# Nanobody variants against a bacterial DUF2188 domain-containing protein

An arginine at the end of a strand, just before a proline and an aspartate in a loop, marks this site on a bacterial DUF2188 domain-containing protein. The binder is a nanobody, numbered sequentially rather than by antibody convention. All structures and binding effects are computed, not measured, and may be mistaken.

Target sequence: MAARPQVAVEPRPDGRWAVQTDKTQRADSLHERKSDAIARGKELAENKHTELLIKNENGQISAKHSYGNDPRGTKG

Starting nanobody: QLQLVESGGGLVQAGGSLRLSCTASGSASYMGWFRQGPGKEREFVAYIEISKGNTYYADSVKGRFTISRDNAKNTLYLQMNSLKSEDTAVYYCAATLPDSYRNYVWGKGTRVTVSS

Backbone model:
């Protein structure tokens, strides 16, 4: 089966941090603090059993976390 | 390489309207407008996400300014309505390359003066 859409935390031109699920029109949310975006992104990636990609201010991926598509290991 | 050419600045009475244009010579991920008023730091005004068309505004201009793009002409617009003296600034068109938030390409700026 196809992999689930990834979730990214990425910078935006207005200085905020977006939580964006791949292939969606709009970001889930926009946050002033990167840490808040990471917390929300983690929640989404866990619920979707997919990867969380965290980008730095330059747009480069600085971290990847997998919350898996393993039915046995899914966290609540 | 990306180049940006702005136009449309000028003198306008408070409560009036003005439209700025910015023509880009290449591709960008985001395009937008920033401004710098007398004695102030450059501040964000509005941006558009090129691939998806989503638009975003600073709170100070919401409901008064509208950003839009003509894809065929590769031209960005800023329609400014209900202008206030606080809107007096040099307005800069800016663009970013894909996945490059901090690497802005800037226009030379166009001056907007709002008289009361």
């Amino acid at each position: 089966m196809a992999a689930r859409p990834q979730v990214a935390v990425e910078p935006r031109p207005d200085g905020r941090w977006a939580v964006q699920t791949d292939k969606t029109q709009r970001a889930d949310s926009l946050h002033e603090r990167k840490s808040d975006a990471i917390a929300r992104g983690k929640e989404l990636a866990e619920n979707k059993h997919t990867e969380l990609l965290i980008k730095n201010e330059n747009g480069q991926i600085s971290a990847k976390h997998s919350y898996g598509n393993d039915p046995r290991g899914t966290k609540g | 390489q990306l180049q940006l050419v702005e136009s449309g600045g000028g003198l306008v009475q408070a409560g009036g309207s003005l439209r700025l244009s910015c023509t880009a010579s290449g591709s960008a991920s985001y395009m937008g407008w920033f401004r710098q008023g007398p004695g102030k730091e450059r501040e964000f005004v509005a941006y558009i996400e090129i691939s998806k068309g989503n638009t975003y505004y600073a709170d100070s201009v919401k409901g008064r300014f509208t950003i839009s793009r003509d894809n065929a002409k590769n031209t960005l617009y800023l329609q400014m309505n209900s202008l206030k003296s606080e809107d007096t600034a040099v307005y800069y068109c800016a663009a970013t390359l894909p996945d490059s938030y901090r690497n802005y390409v800037w226009g030379k700026g166009t001056r907007v003066t709002v008289s009361s």

Binder Y30, Y47, E49 and Y101 initially surround that arginine, target R12, while binder K52 and N54 meet the loop carrying target Q25. All substitutions are made in the working design, the best nanobody so far.

## Y47E and Y56I

Binder Y47 lies against target R12, P13 and D14, and binder Y56 against target L30. Replacing both is expected to reduce affinity sharply. No reliable pose emerges, perhaps because two rings are lost and glutamate approaches the acidic target D14.

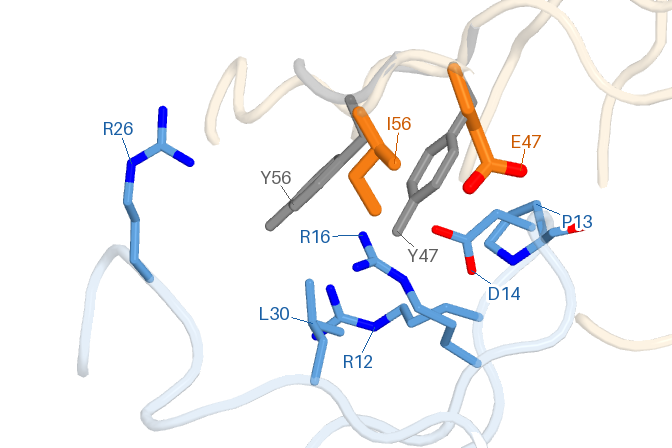
Y47E and Y56I overlaid on the earlier pose near target R12, D14 and L30, with old side chains gray, new ones orange and target residues blue. Each close-up shows one of several predicted models, with close polar atoms joined by dashes; the text counts only contacts that most of the models share.

## N54S, Y56Q and Y104V

Binder N54 hydrogen-bonds to target Q25, Y56 touches target L30, and Y104 bonds to the backbone of target P13. Predicted binding is much weaker. The pose is uncertain, but the shorter side chains may not reach these partners.

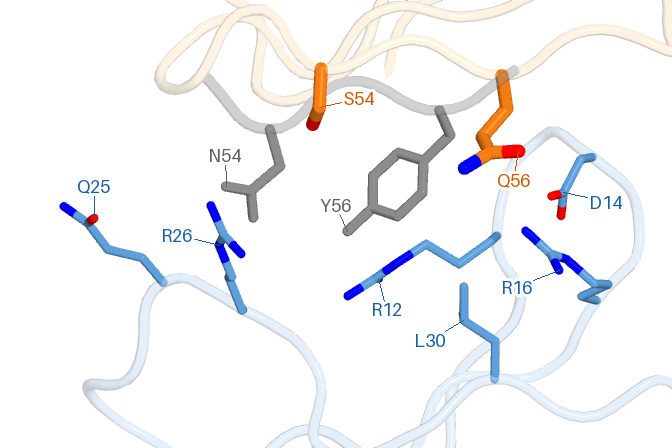
Y56Q and N54S near target Q25, R26 and L30.

## Y30M, N54Y and Y56D

Binder Y30 hydrogen-bonds to target R12, while N54 and Y56 meet target Q25 and L30. This design is far inferior by the score and lacks a dependable pose. Methionine's missing hydroxyl and a charge beside the target leucine could both contribute.

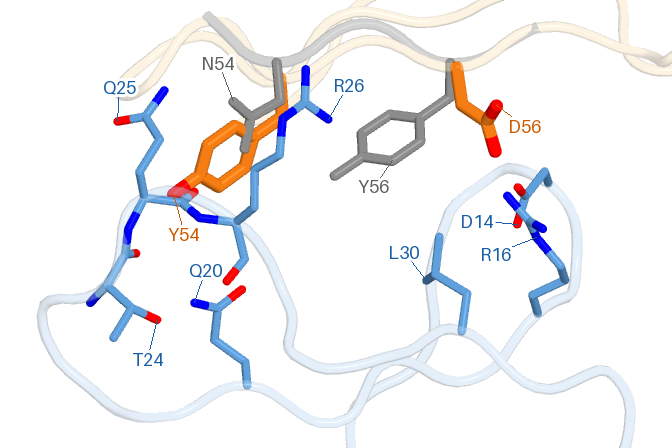
N54Y and Y56D overlaid near target Q25 and L30.

## N54H and Y104I

Binder N54 bonds to both backbone and side chain of target Q25, and Y104 rests on target P13. The substitutions are expected to hurt greatly. New contacts are unresolved, though isoleucine's inability to supply tyrosine's hydrogen bond may matter.

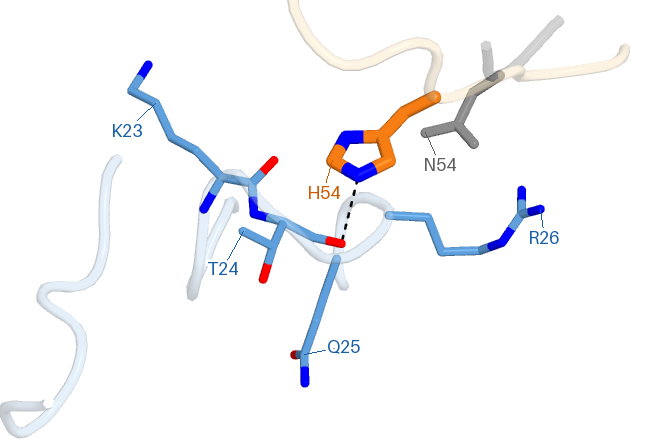
N54H near target T24, Q25 and R26.

## Y30H and Y101E

Both binder tyrosines contact target R12 and P13, and Y101 also reaches target P11 and E57. The design is predicted to bind far more weakly. Its placement is unclear; glutamate may be repelled by target E57.

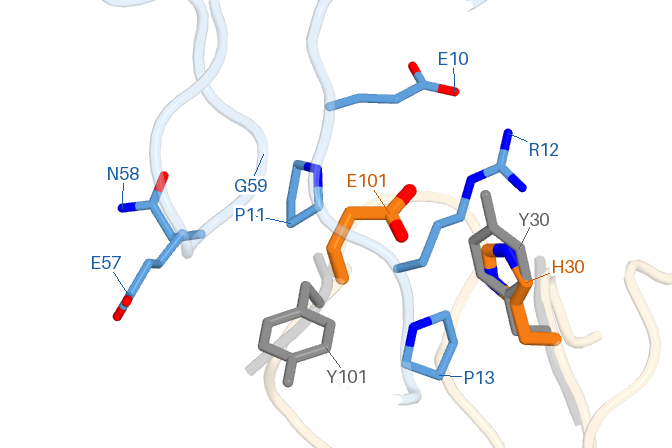
Y101E and Y30H near target R12, P13 and E57.

## E49L and D99H

Binder E49 forms a salt bridge with target R12, whereas D99 only grazes target N58 and G59. Predicted binding is much weaker, without a settled pose. Losing the charge pair may contribute, but neither substitution is isolated.

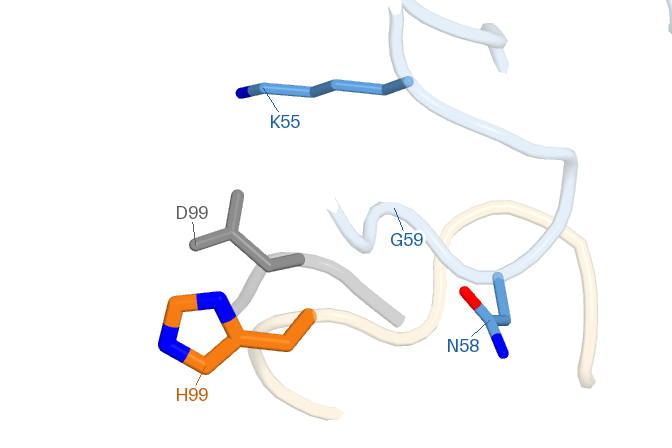
D99H near target K55, N58 and G59.

## Y30L and K52N

Binder Y30 bonds to target R12, and K52 to target T24 and Q25. A large reduction in affinity is expected. No convincing complex forms, possibly because leucine offers the arginine neither a ring nor a hydroxyl.

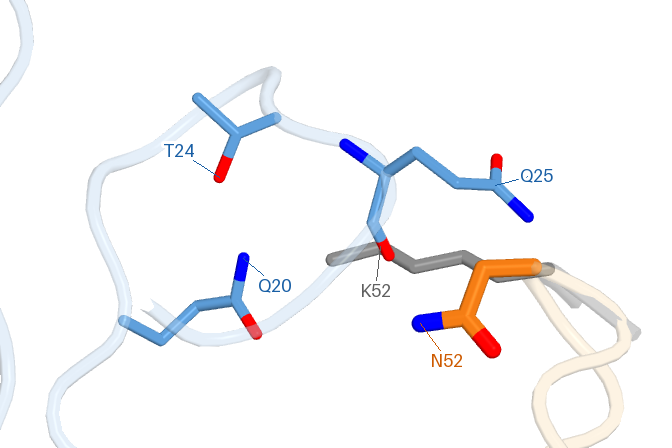
K52N overlaid near target Q20, T24 and Q25.

## Y47H, Y56A and Y101T

These binder tyrosines cover target P11 through D14, L30 and E57. Their replacement is far inferior by the score. The new contacts cannot be assigned, but the smaller side chains probably leave this surface poorly covered.

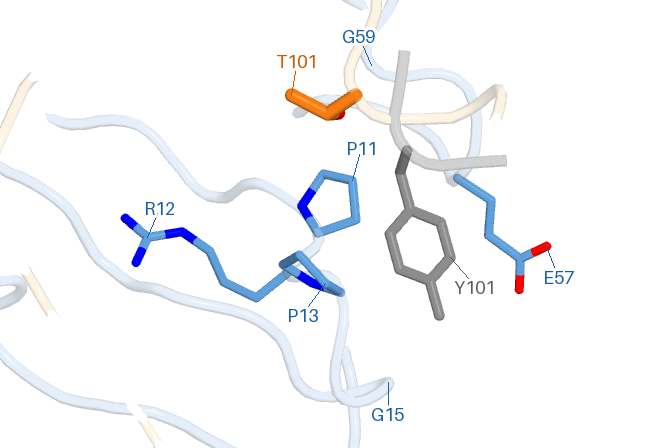
Y101T overlaid near target P11, R12, P13 and E57.

## K52N and D99G

Binder K52 bonds to the backbone of target T24 and to target Q25, while D99 skims target N58 and G59. Predicted binding is essentially unchanged, and the start remains the working design.

N52 bonds to the backbone of target Q25, and G99 has no steady contact. Binder Y101 gains packing and a hydrogen bond with target E10, and R102 a salt bridge with target E57, while Y30 loses its bond to target R12. These shifts may cancel. Tolerance of K52N here suggests that Y30L drove the loss in their earlier pairing.

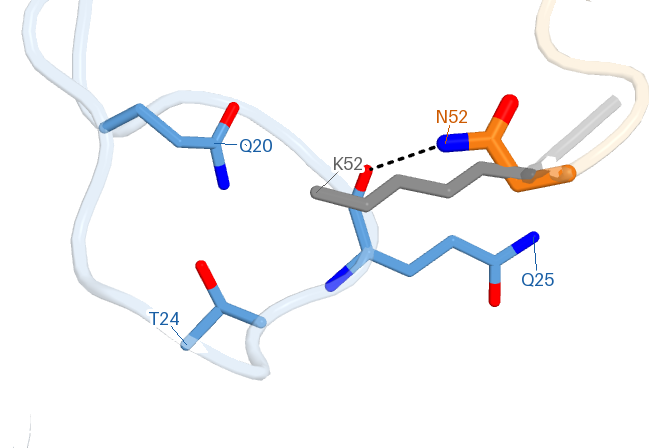
K52N near target Q20, T24 and Q25.

## Y30R, Y101H and R102K

Binder Y30 and Y101 flank target R12, and R102 leans on target E57. This combination is expected to hurt severely. Without a trustworthy pose the cause is open, although arginine at binder position 30 could repel target R12.

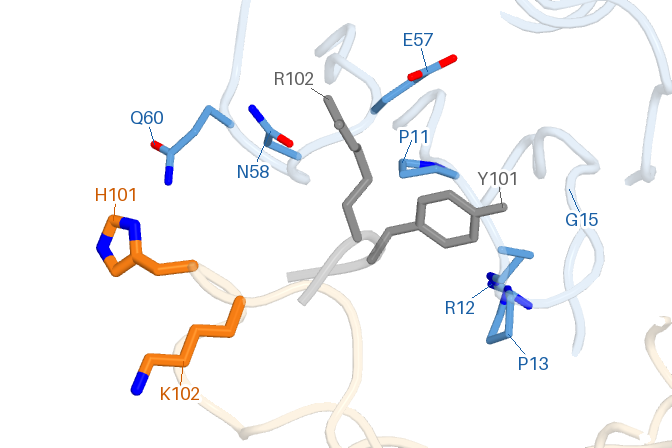
Y101H and R102K overlaid near target P11, R12 and E57.

## K52Y, Y101F and Y104M

Binder K52 engages target T24 and Q25, while Y101 and Y104 both touch target P13. The design is predicted to bind much more weakly. Its geometry is uncertain; losing the side-chain hydrogen bonds of K52 and Y104 is one plausible cause.

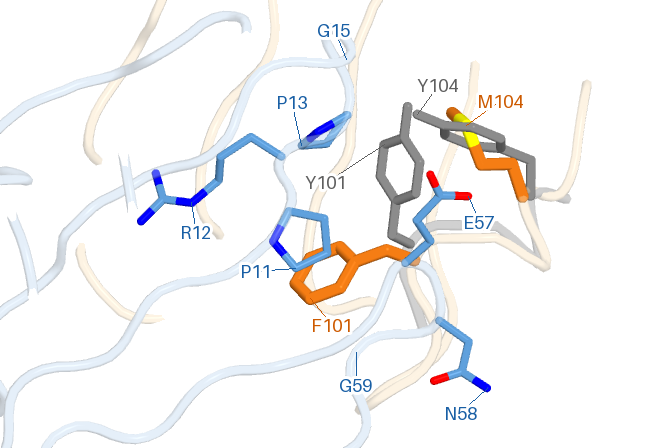
Y101F and Y104M near target P11, P13 and E57.

## E49R, K52N and Y101V

Binder E49 pairs with target R12, K52 bonds to target T24, and Y101 covers target P11 through P13. By the score, the result is far inferior. No firm pose results, perhaps reflecting charge reversal beside the target arginine and a missing ring.

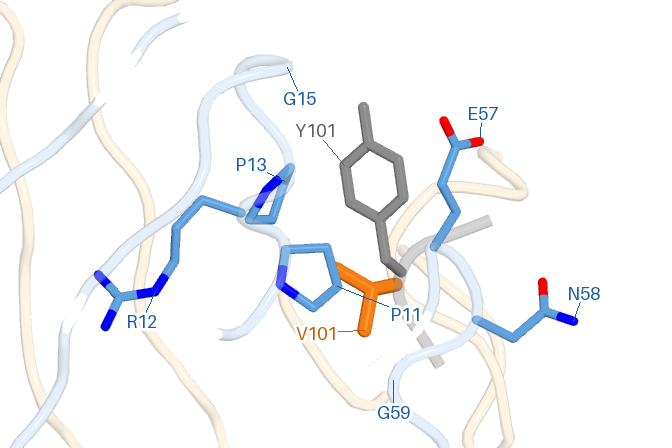
Y101V near target P11, R12 and P13.

## Y30L and Y101V

Both binder rings sit against target R12 and P13. Exchanging them is expected to reduce affinity greatly. The binder cannot be placed reliably, suggesting that hydrophobicity alone does not replace these tyrosines.

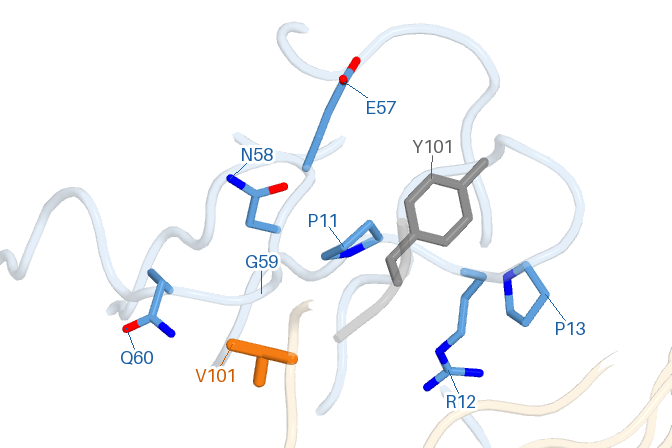
Y101V overlaid near target R12, P13 and E57.

## Y47K and N54Y

Binder Y47 spans target R12 through D14, and N54 contacts target Q25 and R26. Predicted binding is far weaker. Contacts are undetermined, but lysine may repel target R12, and tyrosine may crowd the loop at target Q25.

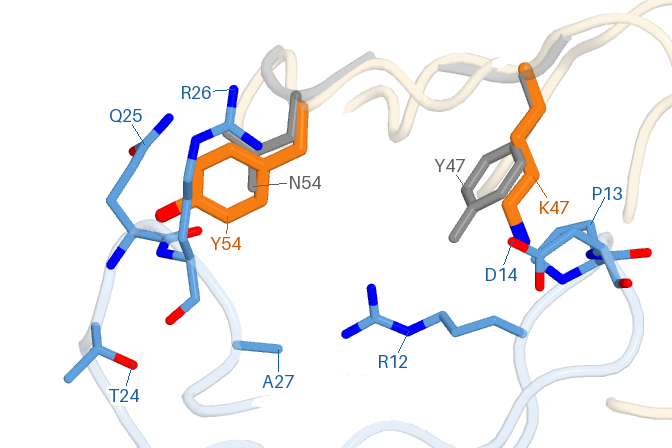
Y47K and N54Y overlaid near target R12, D14 and Q25.

## T55E and Y101H

Binder T55 brushes target R26, and Y101 lies on target P11, R12, P13 and E57. The pair is expected to enhance affinity, and both substitutions enter the working design.

H101 bonds to the backbone of target P11 and contacts target E10, P11 and G59, while binder R102 gains a salt bridge with target E57. E55 has no persistent contact. The rearrangement around histidine may explain the gain, though a longer-range effect of E55 is possible. The earlier loss involving Y101H thus more likely reflects Y30R or R102K.

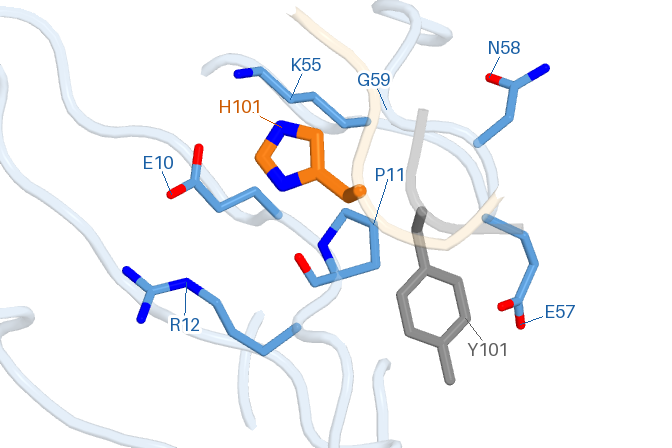
Y101H near target E10, P11, E57 and G59.

## K52N and H101Y

Binder K52 bonds to the backbone of target T24, and H101 to that of target P11. The design is predicted to bind far more weakly than the new working design and has no dependable pose. Both bonds may be lost, but contacts do not explain so large a drop, since N52 and Y101 were tolerated together before.

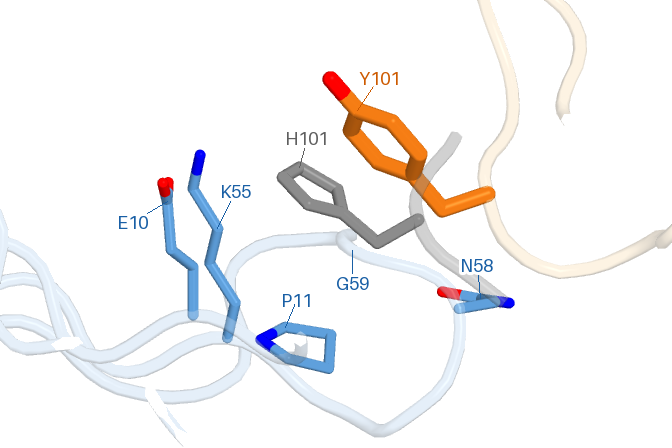
H101Y overlaid near target E10, P11 and G59.

## Y56F, S100D and R102I

Binder Y56 now bonds to target R12, and S100 lightly touches target N58. Binder R102 rests on target P11, G15 and W17, bonds to the backbones of target R12, G15 and R16, and pairs with target E57. The substitutions are expected to hurt greatly. No clear pose remains, plausibly because isoleucine cannot reproduce arginine's polar network, although the other substitutions may contribute.

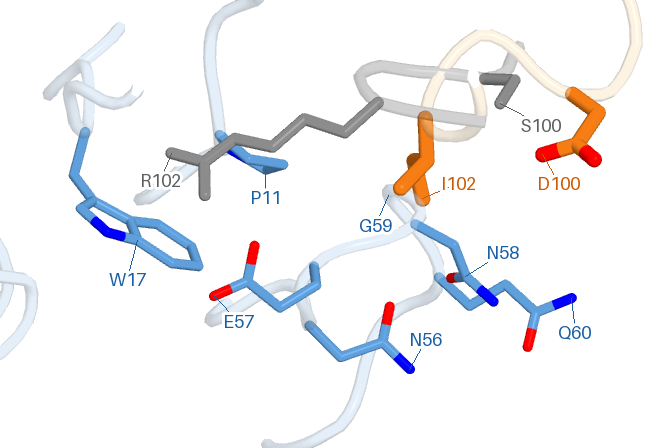
R102I and S100D overlaid near target W17, E57 and N58.

## Y47H, E49I and Y56M

In the working design, Y47 and Y56 hydrogen-bond to target R12, and E49 pairs with its charge. Predicted binding is much weaker after substitution. The pose is unresolved, possibly because the arginine loses these polar partners at once.

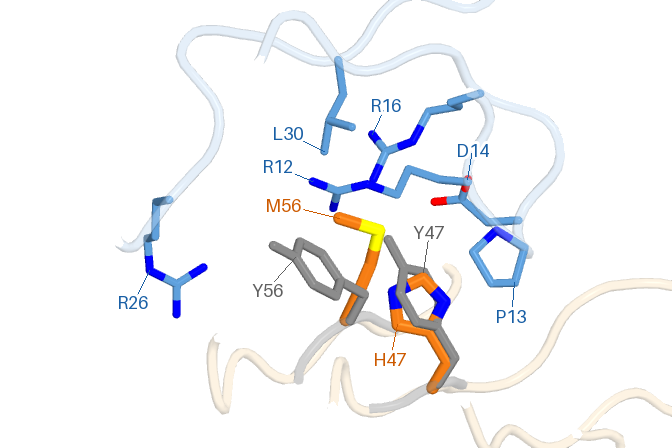
Y47H and Y56M overlaid near target R12, D14 and L30.

## D99G, S100F and H101Y

Binder D99 and S100 graze target N58, while H101 bonds to the backbone of target P11. This design is superior by the score and becomes the working design.

Y101 hydrogen-bonds to target E10 and K55 and lies against both, along with target P11 and G59. G99 and F100 remain marginal contacts. Target R12 loses its hydrogen bonds with binder Y47 and Y56 and its salt bridge with E49. Flexible glycine may help the tyrosine reach target E10, as it also does in the earlier D99G design, but no substitution is isolated.

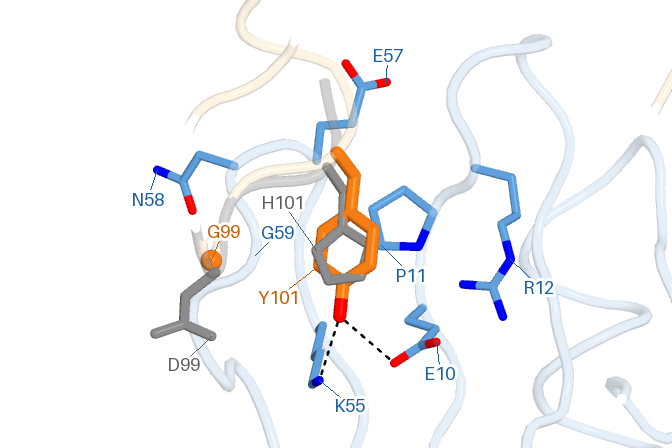
H101Y and D99G near target E10, P11, K55 and G59.

## T55E, D99G and S100F relative to the start

The best design overall carries these three substitutions, with position 101 returned to tyrosine. It is predicted to bind far more tightly than the start, and its interface is modelled with moderate confidence.

Final nanobody: QLQLVESGGGLVQAGGSLRLSCTASGSASYMGWFRQGPGKEREFVAYIEISKGNEYYADSVKGRFTISRDNAKNTLYLQMNSLKSEDTAVYYCAATLPGFYRNYVWGKGTRVTVSS

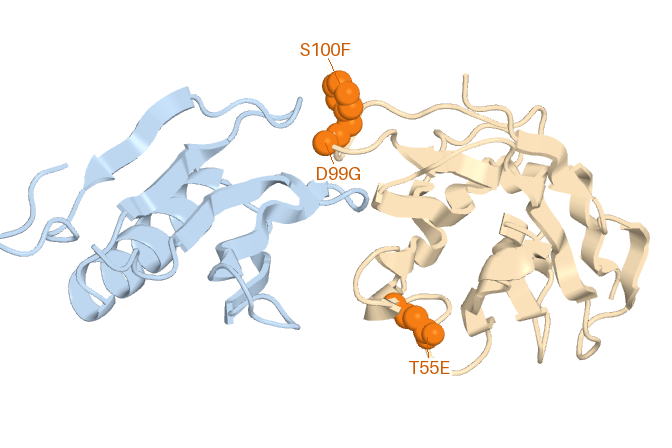
The whole final complex, with target pale blue, binder pale orange and side chains differing from the start as orange spheres.

The predictions favor tyrosines at binder positions 30, 47 and 104 around target R12 and P13, with F44 against target D14 and Y56 against target L30. They favor hydrogen-bonding side chains, K52 and N54, at the loop bearing target Q25, and arginine at binder position 102 to engage the target backbone and target E57. Binder position 101 suits a hydrogen-bonding ring, histidine or tyrosine depending on the accompanying substitutions.

The predictions disfavor combinations that trade the interface tyrosines for small, aliphatic or charged residues. Designs replacing binder E49 also fare poorly, although the final pose lacks its salt bridge. Because every design changes several positions, these preferences remain inferences.